The target is a GFA family protein from Sphingomonadaceae.

Target sequence: MIIASCHCGGVELELPRAPEEILQCNCSICRKSGFMGVYYRDGEVAVRGAVDGYVRSDMAEPPCMTMWRCKTCGILTHWTLLDEWPYADMPRPDRMGVNARLLDPALIEGLPVQHNDGASM

Starting nanobody, numbered sequentially along its chain: QVQLVESGGGLVQPRGSLRLSCAASGFTSSFFYMSWYRQAPGKEREMVSTIGFFDDEINYSDSVKGRFTISRDNAKNTVYLHMNSLKPEDTAVYYCNAFSFHHRPWGQGTQVTVSS

In silico complex, binder last:
């Protein structure tokens, strides 16, 4: 059991296991927010505390992802896919993302970093 | 730059086999929902198979279940479609697709023709 938290402590994420690699994307929201992606199955991360959502407006149409942040300190904590999946031609992925910056640095130091050229996608 | 390049298509006899390859660059494919689609002349593009971030996120359309197998080689950043027991109705252009949640890059396609 691993606890990650925002800066003020108002939002806590309970992770079932330590991450094994990081996805670093260069798309505009990741660049502007500093989000570093570690991934889990939908529903296996417990989220406690008050969050605000932003459904990404820069997405493939129709939008499918909400970026969540702590309601108090504004730290971007995680993302989830919409429950009503908008793409009829593919199943909804079993995935959510956690901002690795919220984890103890010891858990993420030295992990392989995979670079995604999201700005070119 | 993000690219998907399909290969391995060709002409094959009924009940034959082919292996399609989708080589990805500019992103790590194991972090994405990777799919094979196909489009026959005069028909809409349809999903054939998907492989997600987790190994149990493998799906097949009913028309290919038991005959096709999707797999990946993370060292080569490549996704495969192993096609067995091929039928004339499998004749189509096969496309590789990555779903990155804000983009859906597609390959150029590879033709599979199953002779009757």
């Amino acid at each position: 059991m691993i606890i990650a938290s925002c800066h003020c402590g108002g939002v806590e994420l309970e992770l079932p296991r330590a991450p094994e690699e990081i996805l670093q994307c260069n798309c505009s929201i990741c660049r502007k927010s500093g989000f570093m992606g570690v991934y889990y199955r939908d529903g296996e991360v417990a989220v406690r505390g008050a969050v605000d959502g932003y459904v990404r407006s820069d997405m493939a149409e129709p939008p499918c992802m909400t970026m969540w942040r702590c309601k108090t300190c504004g730290i971007l904590t995680h993302w989830t896919l919409l429950d009503e999946w908008p793409y009829a031609d593919m199943p909804r992925p079993d995935r959510m993302g956690v901002n690795a910056r919220l984890l103890d640095p010891a858990l993420i130091e030295g992990l392989p970093v995979q670079h995604n050229d999201g700005a070119s996608m | 730059q993000v690219q998907l390049v399909e290969s391995g298509g060709g002409l094959v006899q009924p009940r034959g086999s082919l292996r399609l390859s989708c080589a990805a660059s500019g992103f790590t494919s194991s972090f994405f929902y990777m799919s094979w689609y196909r489009q026959a002349p005069g028909k809409e593009r349809e999903m054939v198979s998907t492989i997600g971030f987790f190994d149990d996120e493998i799906n097949y359309s009913d028309s290919v279940k038991g005959r096709f197998t999707i797999s990946r080689d993370n060292a080569k950043n490549t996704v495969y479609l192993h096609m067995n027991s091929l039928k004339p109705e499998d004749t189509a252009v096969y496309y590789c697709n990555a779903f990155s949640f804000h983009h859906r890059p597609w390959g150029q396609g590879t033709q599979v023709t199953v002779s009757s």

All structures and binding outcomes here come from computer predictions, not from measurements.

## Design 1

Q: What do F54Q and E57R do in the binder's CDR2 loop?

A: Predicted binding is reduced. Phe54 originally lies against target Tyr40 and Arg41, and Glu57 hydrogen-bonds to the backbone of target Asp94. The variant cannot be placed reliably, so its contacts are unknown. The starting nanobody remains the running best.

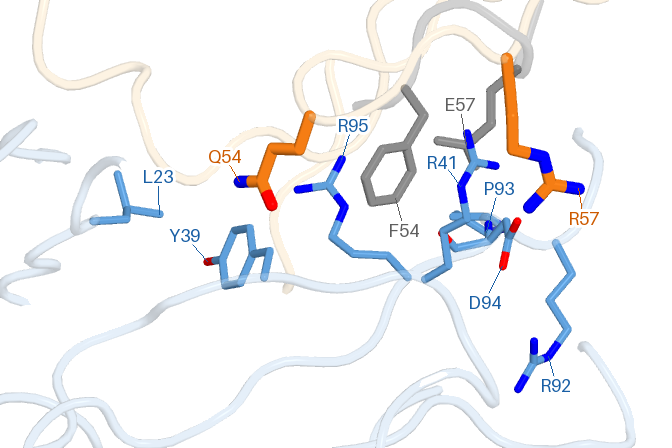
F54Q and E57R overlaid on the earlier pose near target Tyr39, Arg41 and Asp94, with old side chains gray, new ones orange and target residues blue. Here and below, any dashes link polar atoms that lie close in one sampled model; the text counts only contacts that most of the models share.

## Design 2

Q: How do F99L and F101H fare in CDR3?

A: The pair ranks worse and is dropped. Leu99 keeps target Trp85, Tyr87 and Met90 but loses Cys64. His101 hydrogen-bonds to target Arg56 and retains Met65, while giving up Cys64, Trp79, Leu81 and Arg95. This largely nonpolar surface may suit phenylalanines better, though the two effects cannot be separated.

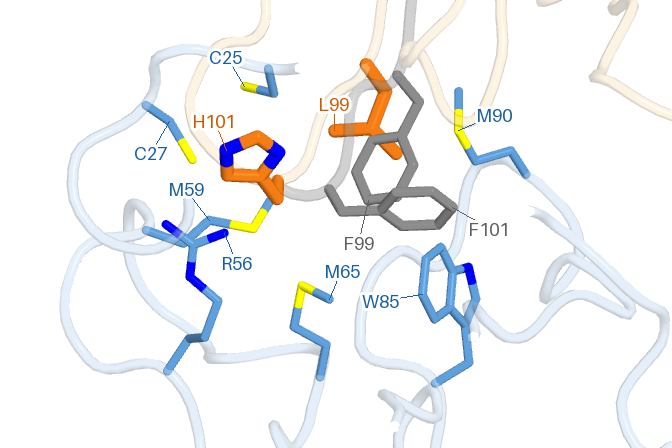
F99L and F101H with target Arg56, Met65, Trp85 and Met90.

## Design 3

Q: What happens when F54Y adds a hydroxyl in CDR2?

A: The result is a predicted loss, and the pose shifts. Tyr54 leaves target Tyr40 and Arg41 for Tyr39 and Arg95, which binder Phe53 no longer touches. The hydroxyl may fit poorly at the original site. Phe54 stays.

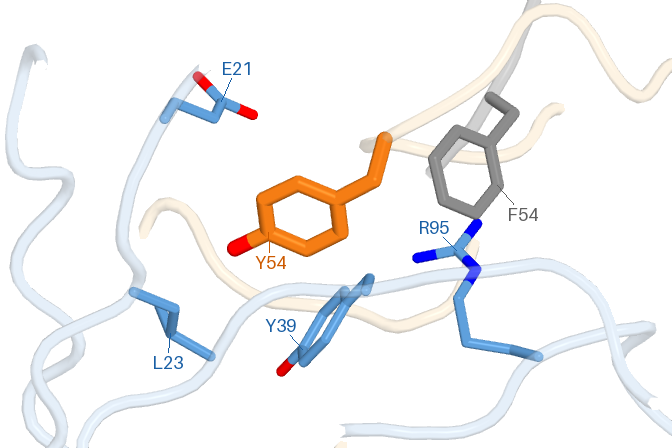
F54Y with target Tyr39 and Arg95, the old binder overlaid on the new pose.

## Design 4

Q: What is the effect of G26Y in CDR1?

A: It is predicted to be harmful, and is set aside. Gly26 forms a backbone hydrogen bond with target Asp117, whereas Tyr26 only grazes target Met121. Binder Val2 and Phe53 also lose contacts, suggesting a wider rearrangement in this design.

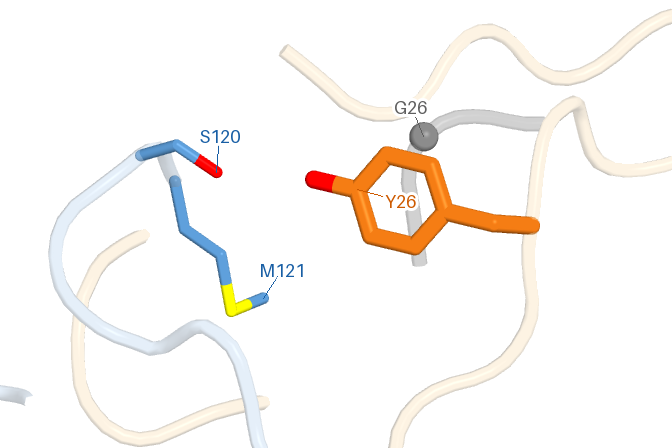
G26Y with target Ser120 and Met121, the old binder overlaid on the new pose.

## Design 5

Q: What comes of H102I and H103Y in CDR3?

A: Predicted binding is essentially unchanged. Position 102 trades target Met59 and Gly118 for Arg56. Tyr103 still touches target Met121 but lacks the histidine's hydrogen bond to its backbone, so that bond seems dispensable. Neither substitution is kept.

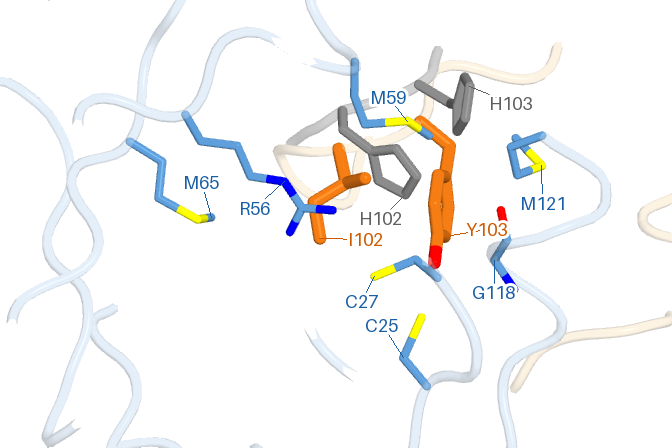
H102I and H103Y with target Arg56, Met59, Gly118 and Met121.

## Design 6

Q: How does Y33N in CDR1 combine with S100V in CDR3?

A: They bring a predicted gain and become the running best. Tyr33 touches target Met90, Pro91 and Pro93; the smaller Asn33 keeps only Pro93, while binder Thr50 now reaches Pro91. Valine may suit target Met121 better than the polar serine it replaces. Either substitution could be responsible.

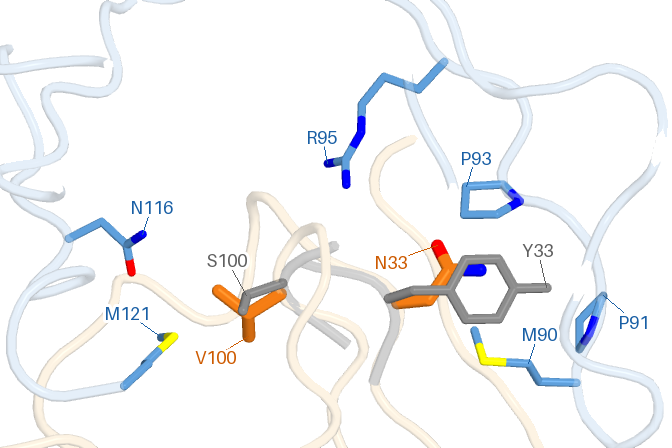
Y33N and S100V with target Met90, Pro91, Pro93 and Met121.

## Design 7

Q: What does R104F do in CDR3?

A: It is predicted to be harmless, with no advantage, so Arg104 stays. Phe104 gives up a salt bridge to target Asp89, keeps Tyr87 and adds Met90. Nonpolar contact may offset the lost charge pair.

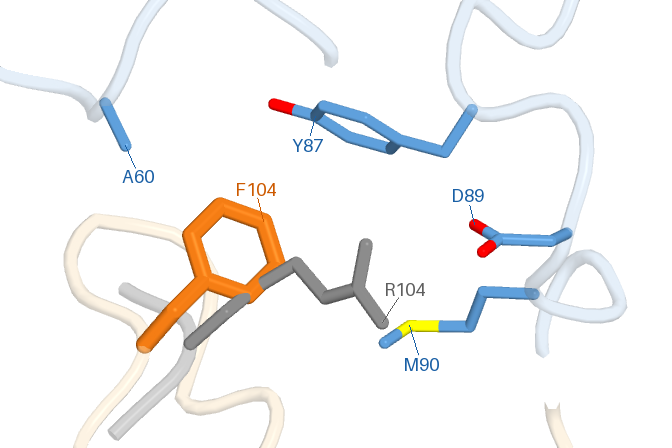
R104F with target Tyr87, Asp89 and Met90.

## Design 8

Q: How does F54H fare in CDR2?

A: It ranks about level with the running best and is not adopted here. His54 retains target Arg41 and exchanges Tyr40 for Asp94, hydrogen-bonding to its backbone. The polar ring appears to make an even trade.

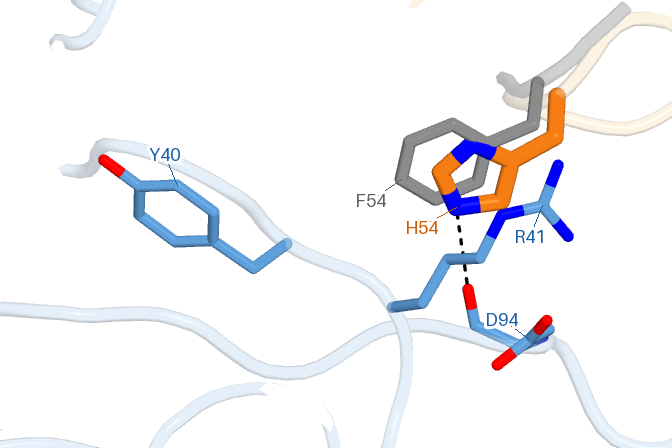
F54H with target Tyr40, Arg41 and Asp94.

## Design 9

Q: What follows from N59Y in CDR2?

A: Predicted binding is improved, and Tyr59 joins the running best. Asn59 has no consistent target contact, but tyrosine reaches target Pro91, and aromatic rings often pair well with proline. New hydrogen bonds from binder Asn33 to that proline's backbone and from binder Thr28 to target Gln114 may also help.

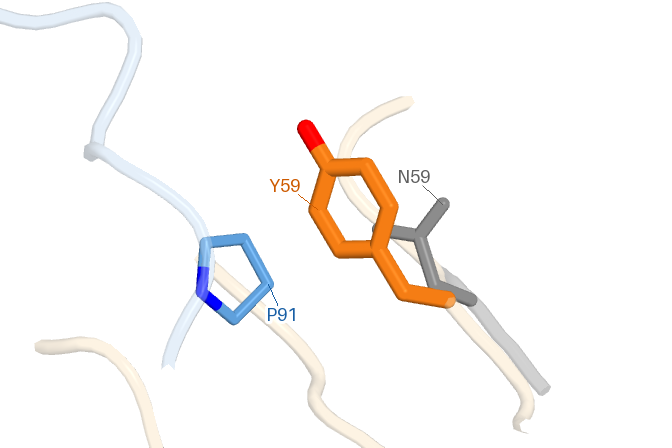
N59Y with target Pro91.

## Design 10

Q: What do F53W in CDR2 and R104Q in CDR3 do together?

A: This design ranks worse and is discarded. Trp53 keeps the phenylalanine's partners, target Tyr39 and Arg95. Gln104 loses the salt bridge to target Asp89 and only brushes Tyr87 and Met90. Unlike Phe104, it offers little in exchange, although the bulkier Trp53 could also be the cause.

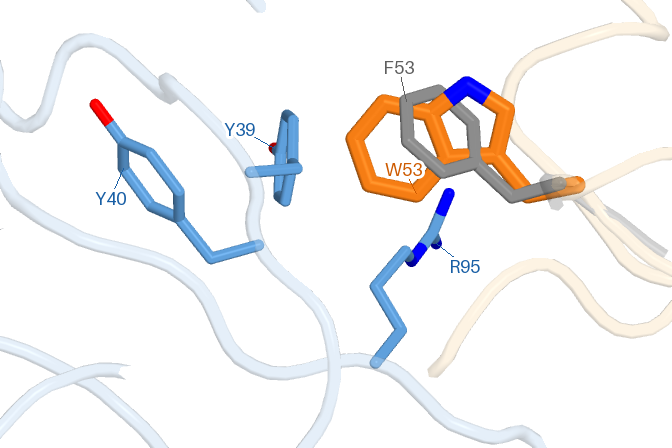
F53W with target Tyr39, Tyr40 and Arg95.

## Design 11

Q: What happens when S30R in CDR1 accompanies F54H?

A: The two give a predicted gain and enter the running best. Ser30 has no lasting target contact, while Arg30 forms a salt bridge with target Glu21. His54 again gives up target Tyr40 and bonds to the Asp94 backbone. F54H alone is neutral in design 8, which points toward the arginine, though that comparison predates Tyr59.

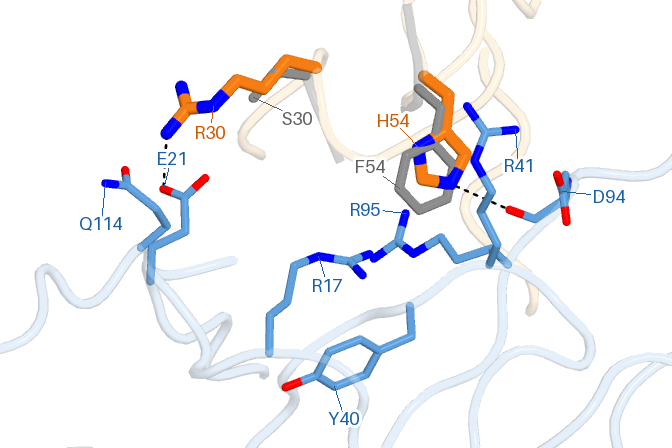
S30R and F54H with target Glu21, Arg41 and Asp94.

## Design 12

Q: What is the effect of H54Y in CDR2?

A: Predicted binding is reduced, so His54 stays. Tyr54 abandons target Arg41 and Asp94 to hydrogen-bond with Glu21, and binder Asn33 loses its bond to target Pro91. As in design 3, tyrosine leaves the site that phenylalanine and histidine occupy, perhaps because it is longer.

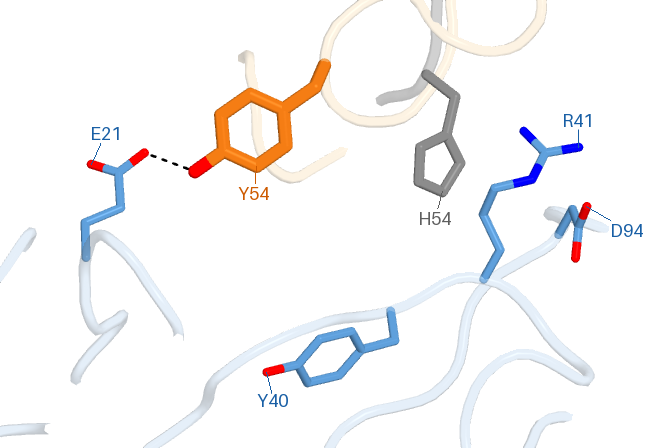
H54Y with target Glu21, Arg41 and Asp94.

## Design 13

Q: How do D56Q in CDR2 and F99I in CDR3 fare?

A: They cause a large predicted loss and are dropped. The salt bridge from Asp56 to target Arg41 dwindles to a faint contact with neutral glutamine. Ile99, like leucine earlier, loses target Cys64. Binder His54 also loses its hydrogen bond. Both the charge and the ring may matter, but neither is tested alone.

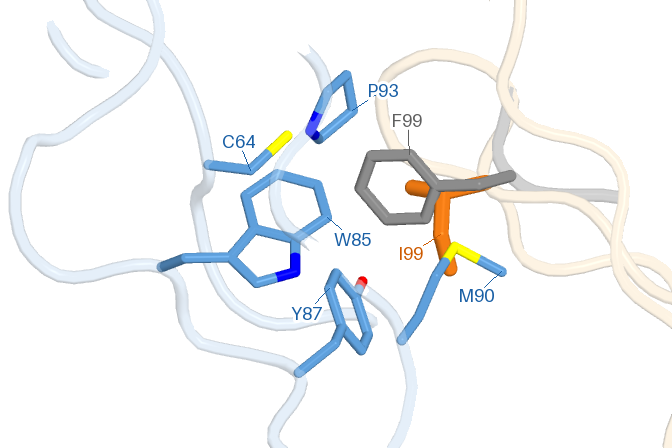
F99I with target Cys64, Trp85, Tyr87 and Met90.

## Design 14

Q: What does F27L do in CDR1?

A: Predicted binding holds steady. Phe27 touches target Asn116, whereas Leu27 meets target Met121, so an aromatic ring seems unnecessary here. The running best keeps Phe27.

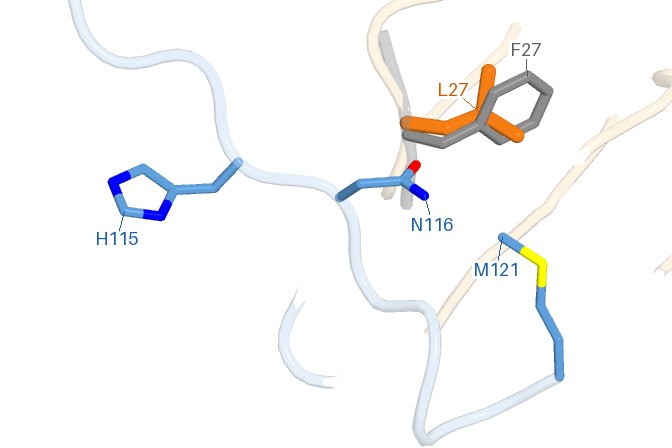
F27L with target Asn116 and Met121.

## Design 15

Q: What comes of F27N in CDR1 with H102Q in CDR3?

A: The combination is predicted to be harmful and is not kept. Asn27 swaps target Asn116 for a hydrogen bond to Gln114. Gln102 moves to target Pro63 and Cys64, losing Cys27, Met121 and a hydrogen bond to the Gly118 backbone. Binder Gly26 also loses its bond to target Asp117. Either substitution may loosen the hold on the target's C-terminal stretch.

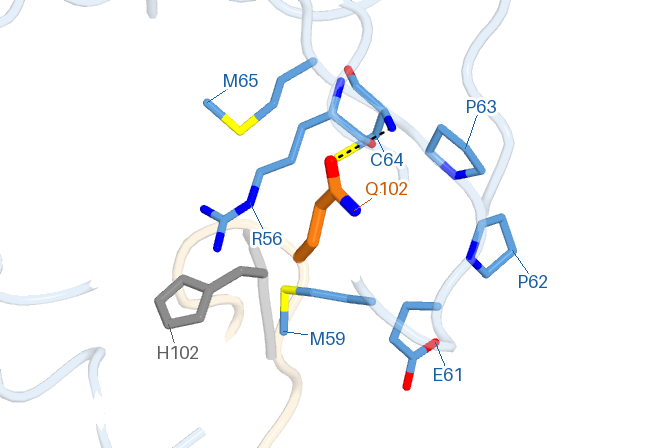
H102Q with target Pro63 and Cys64.

## Design 16

Q: What happens when N33D adds a charge in CDR1?

A: It ranks worse, and Asn33 stays. Asp33 keeps target Pro93 but loses Met90 and the hydrogen bond to the Pro91 backbone. A likely reason is that charged aspartate, though shaped like asparagine, has no side-chain hydrogen to donate to a backbone carbonyl.

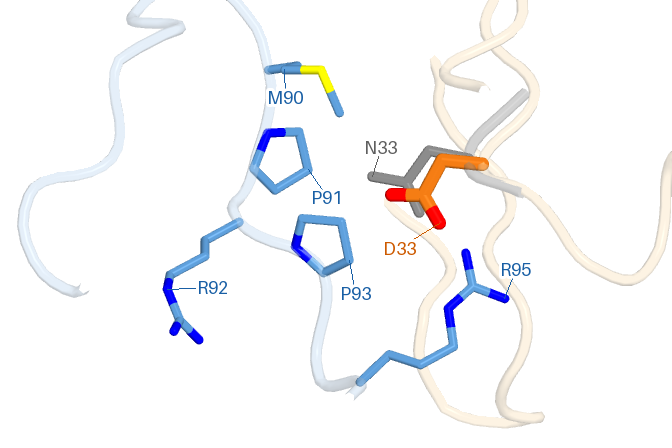
N33D with target Met90, Pro91 and Pro93.

## Design 17

Q: How does G26Y fare in the current running best?

A: This time predicted binding is about the same. Tyr26 preserves the backbone hydrogen bond to target Asp117 and also rests against that residue, while binder Gln1 loses its own bond there. The contrast with design 4 suggests that keeping position 26's bond matters more than having glycine. Gly26 is retained.

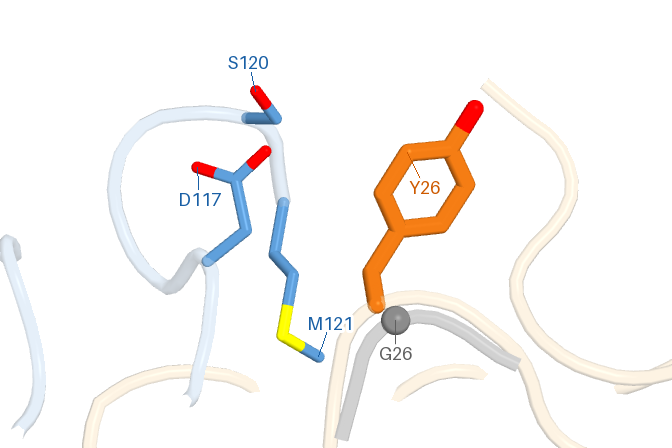
G26Y with target Asp117, Ser120 and Met121.

## Design 18

Q: What is the effect of H103N in CDR3?

A: There is no clear predicted gain or loss, and His103 remains. Both side chains touch target Met121, and Asn103 adds a hydrogen bond to its backbone. As in design 5, that bond seems to count for little.

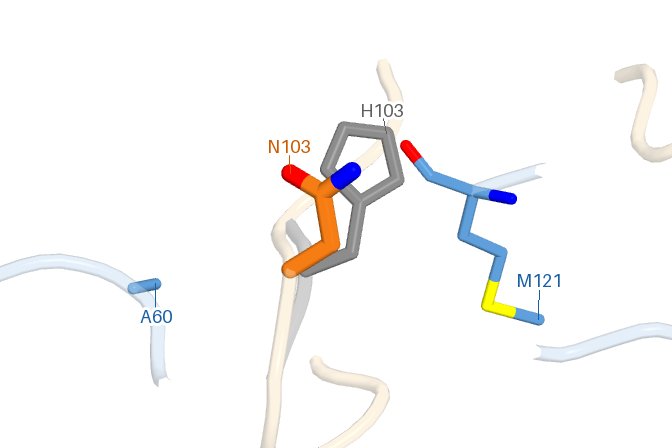
H103N with target Ala60 and Met121.

## Design 19

Q: What follows when T50S removes a methyl group in CDR2?

A: Predicted binding is reduced, so Thr50 stays. Threonine touches target Pro91, but serine makes no consistent contact. Binder Asn33 also loses target Met90 and its bond to Pro91, suggesting that the methyl helps seat this target loop.

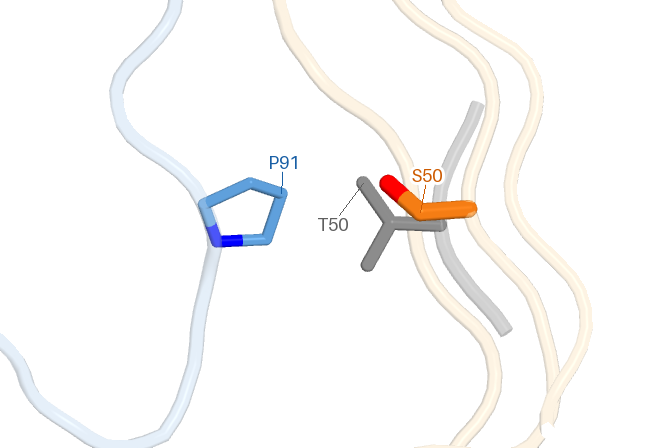
T50S with target Pro91.

## What the predictions favor

The overall best is design 11, which carries S30R, Y33N, F54H, N59Y and S100V. It ranks far better than the start, and its interface is predicted with confidence.

Final sequence: QVQLVESGGGLVQPRGSLRLSCAASGFTSRFFNMSWYRQAPGKEREMVSTIGFHDDEIYYSDSVKGRFTISRDNAKNTVYLHMNSLKPEDTAVYYCNAFVFHHRPWGQGTQVTVSS

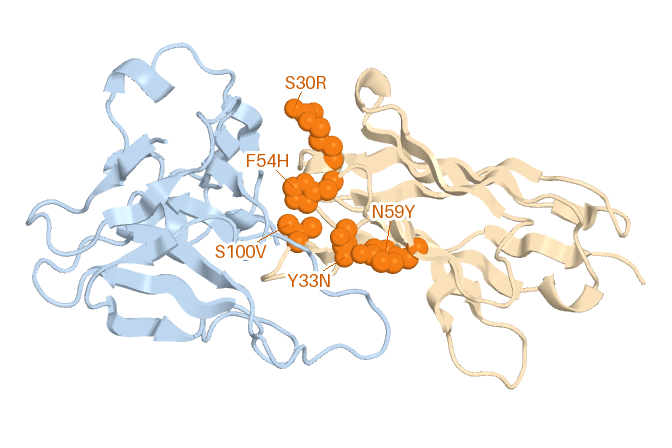
The final complex, with the target pale blue, the binder pale orange and side chains that differ from the start as orange spheres.

The predictions favor surrounding target Pro91 with a hydrogen-bond donor at binder position 33, threonine at 50 and tyrosine at 59. They also favor complementary charges, with binder Arg30 facing target Glu21 and binder Asp56 facing target Arg41, and phenylalanines at binder 99 and 101 against the nonpolar surface around target Met65, Trp79 and Trp85. The evidence for these charges and phenylalanines comes from paired substitutions.

Binder position 54 accepts histidine or phenylalanine, 27 accepts phenylalanine or leucine, and 104 accepts arginine or phenylalanine. Near the target's C-terminus, the best design keeps Gly26's backbone bond to target Asp117 and places Val100 against target Met121, while binder position 103 tolerates several side chains.

The predictions argue against Tyr54, Asp33 and Ser50 in the binder, and against the pairs F54Q/E57R, F99L/F101H, F53W/R104Q, F27N/H102Q and, above all, D56Q/F99I.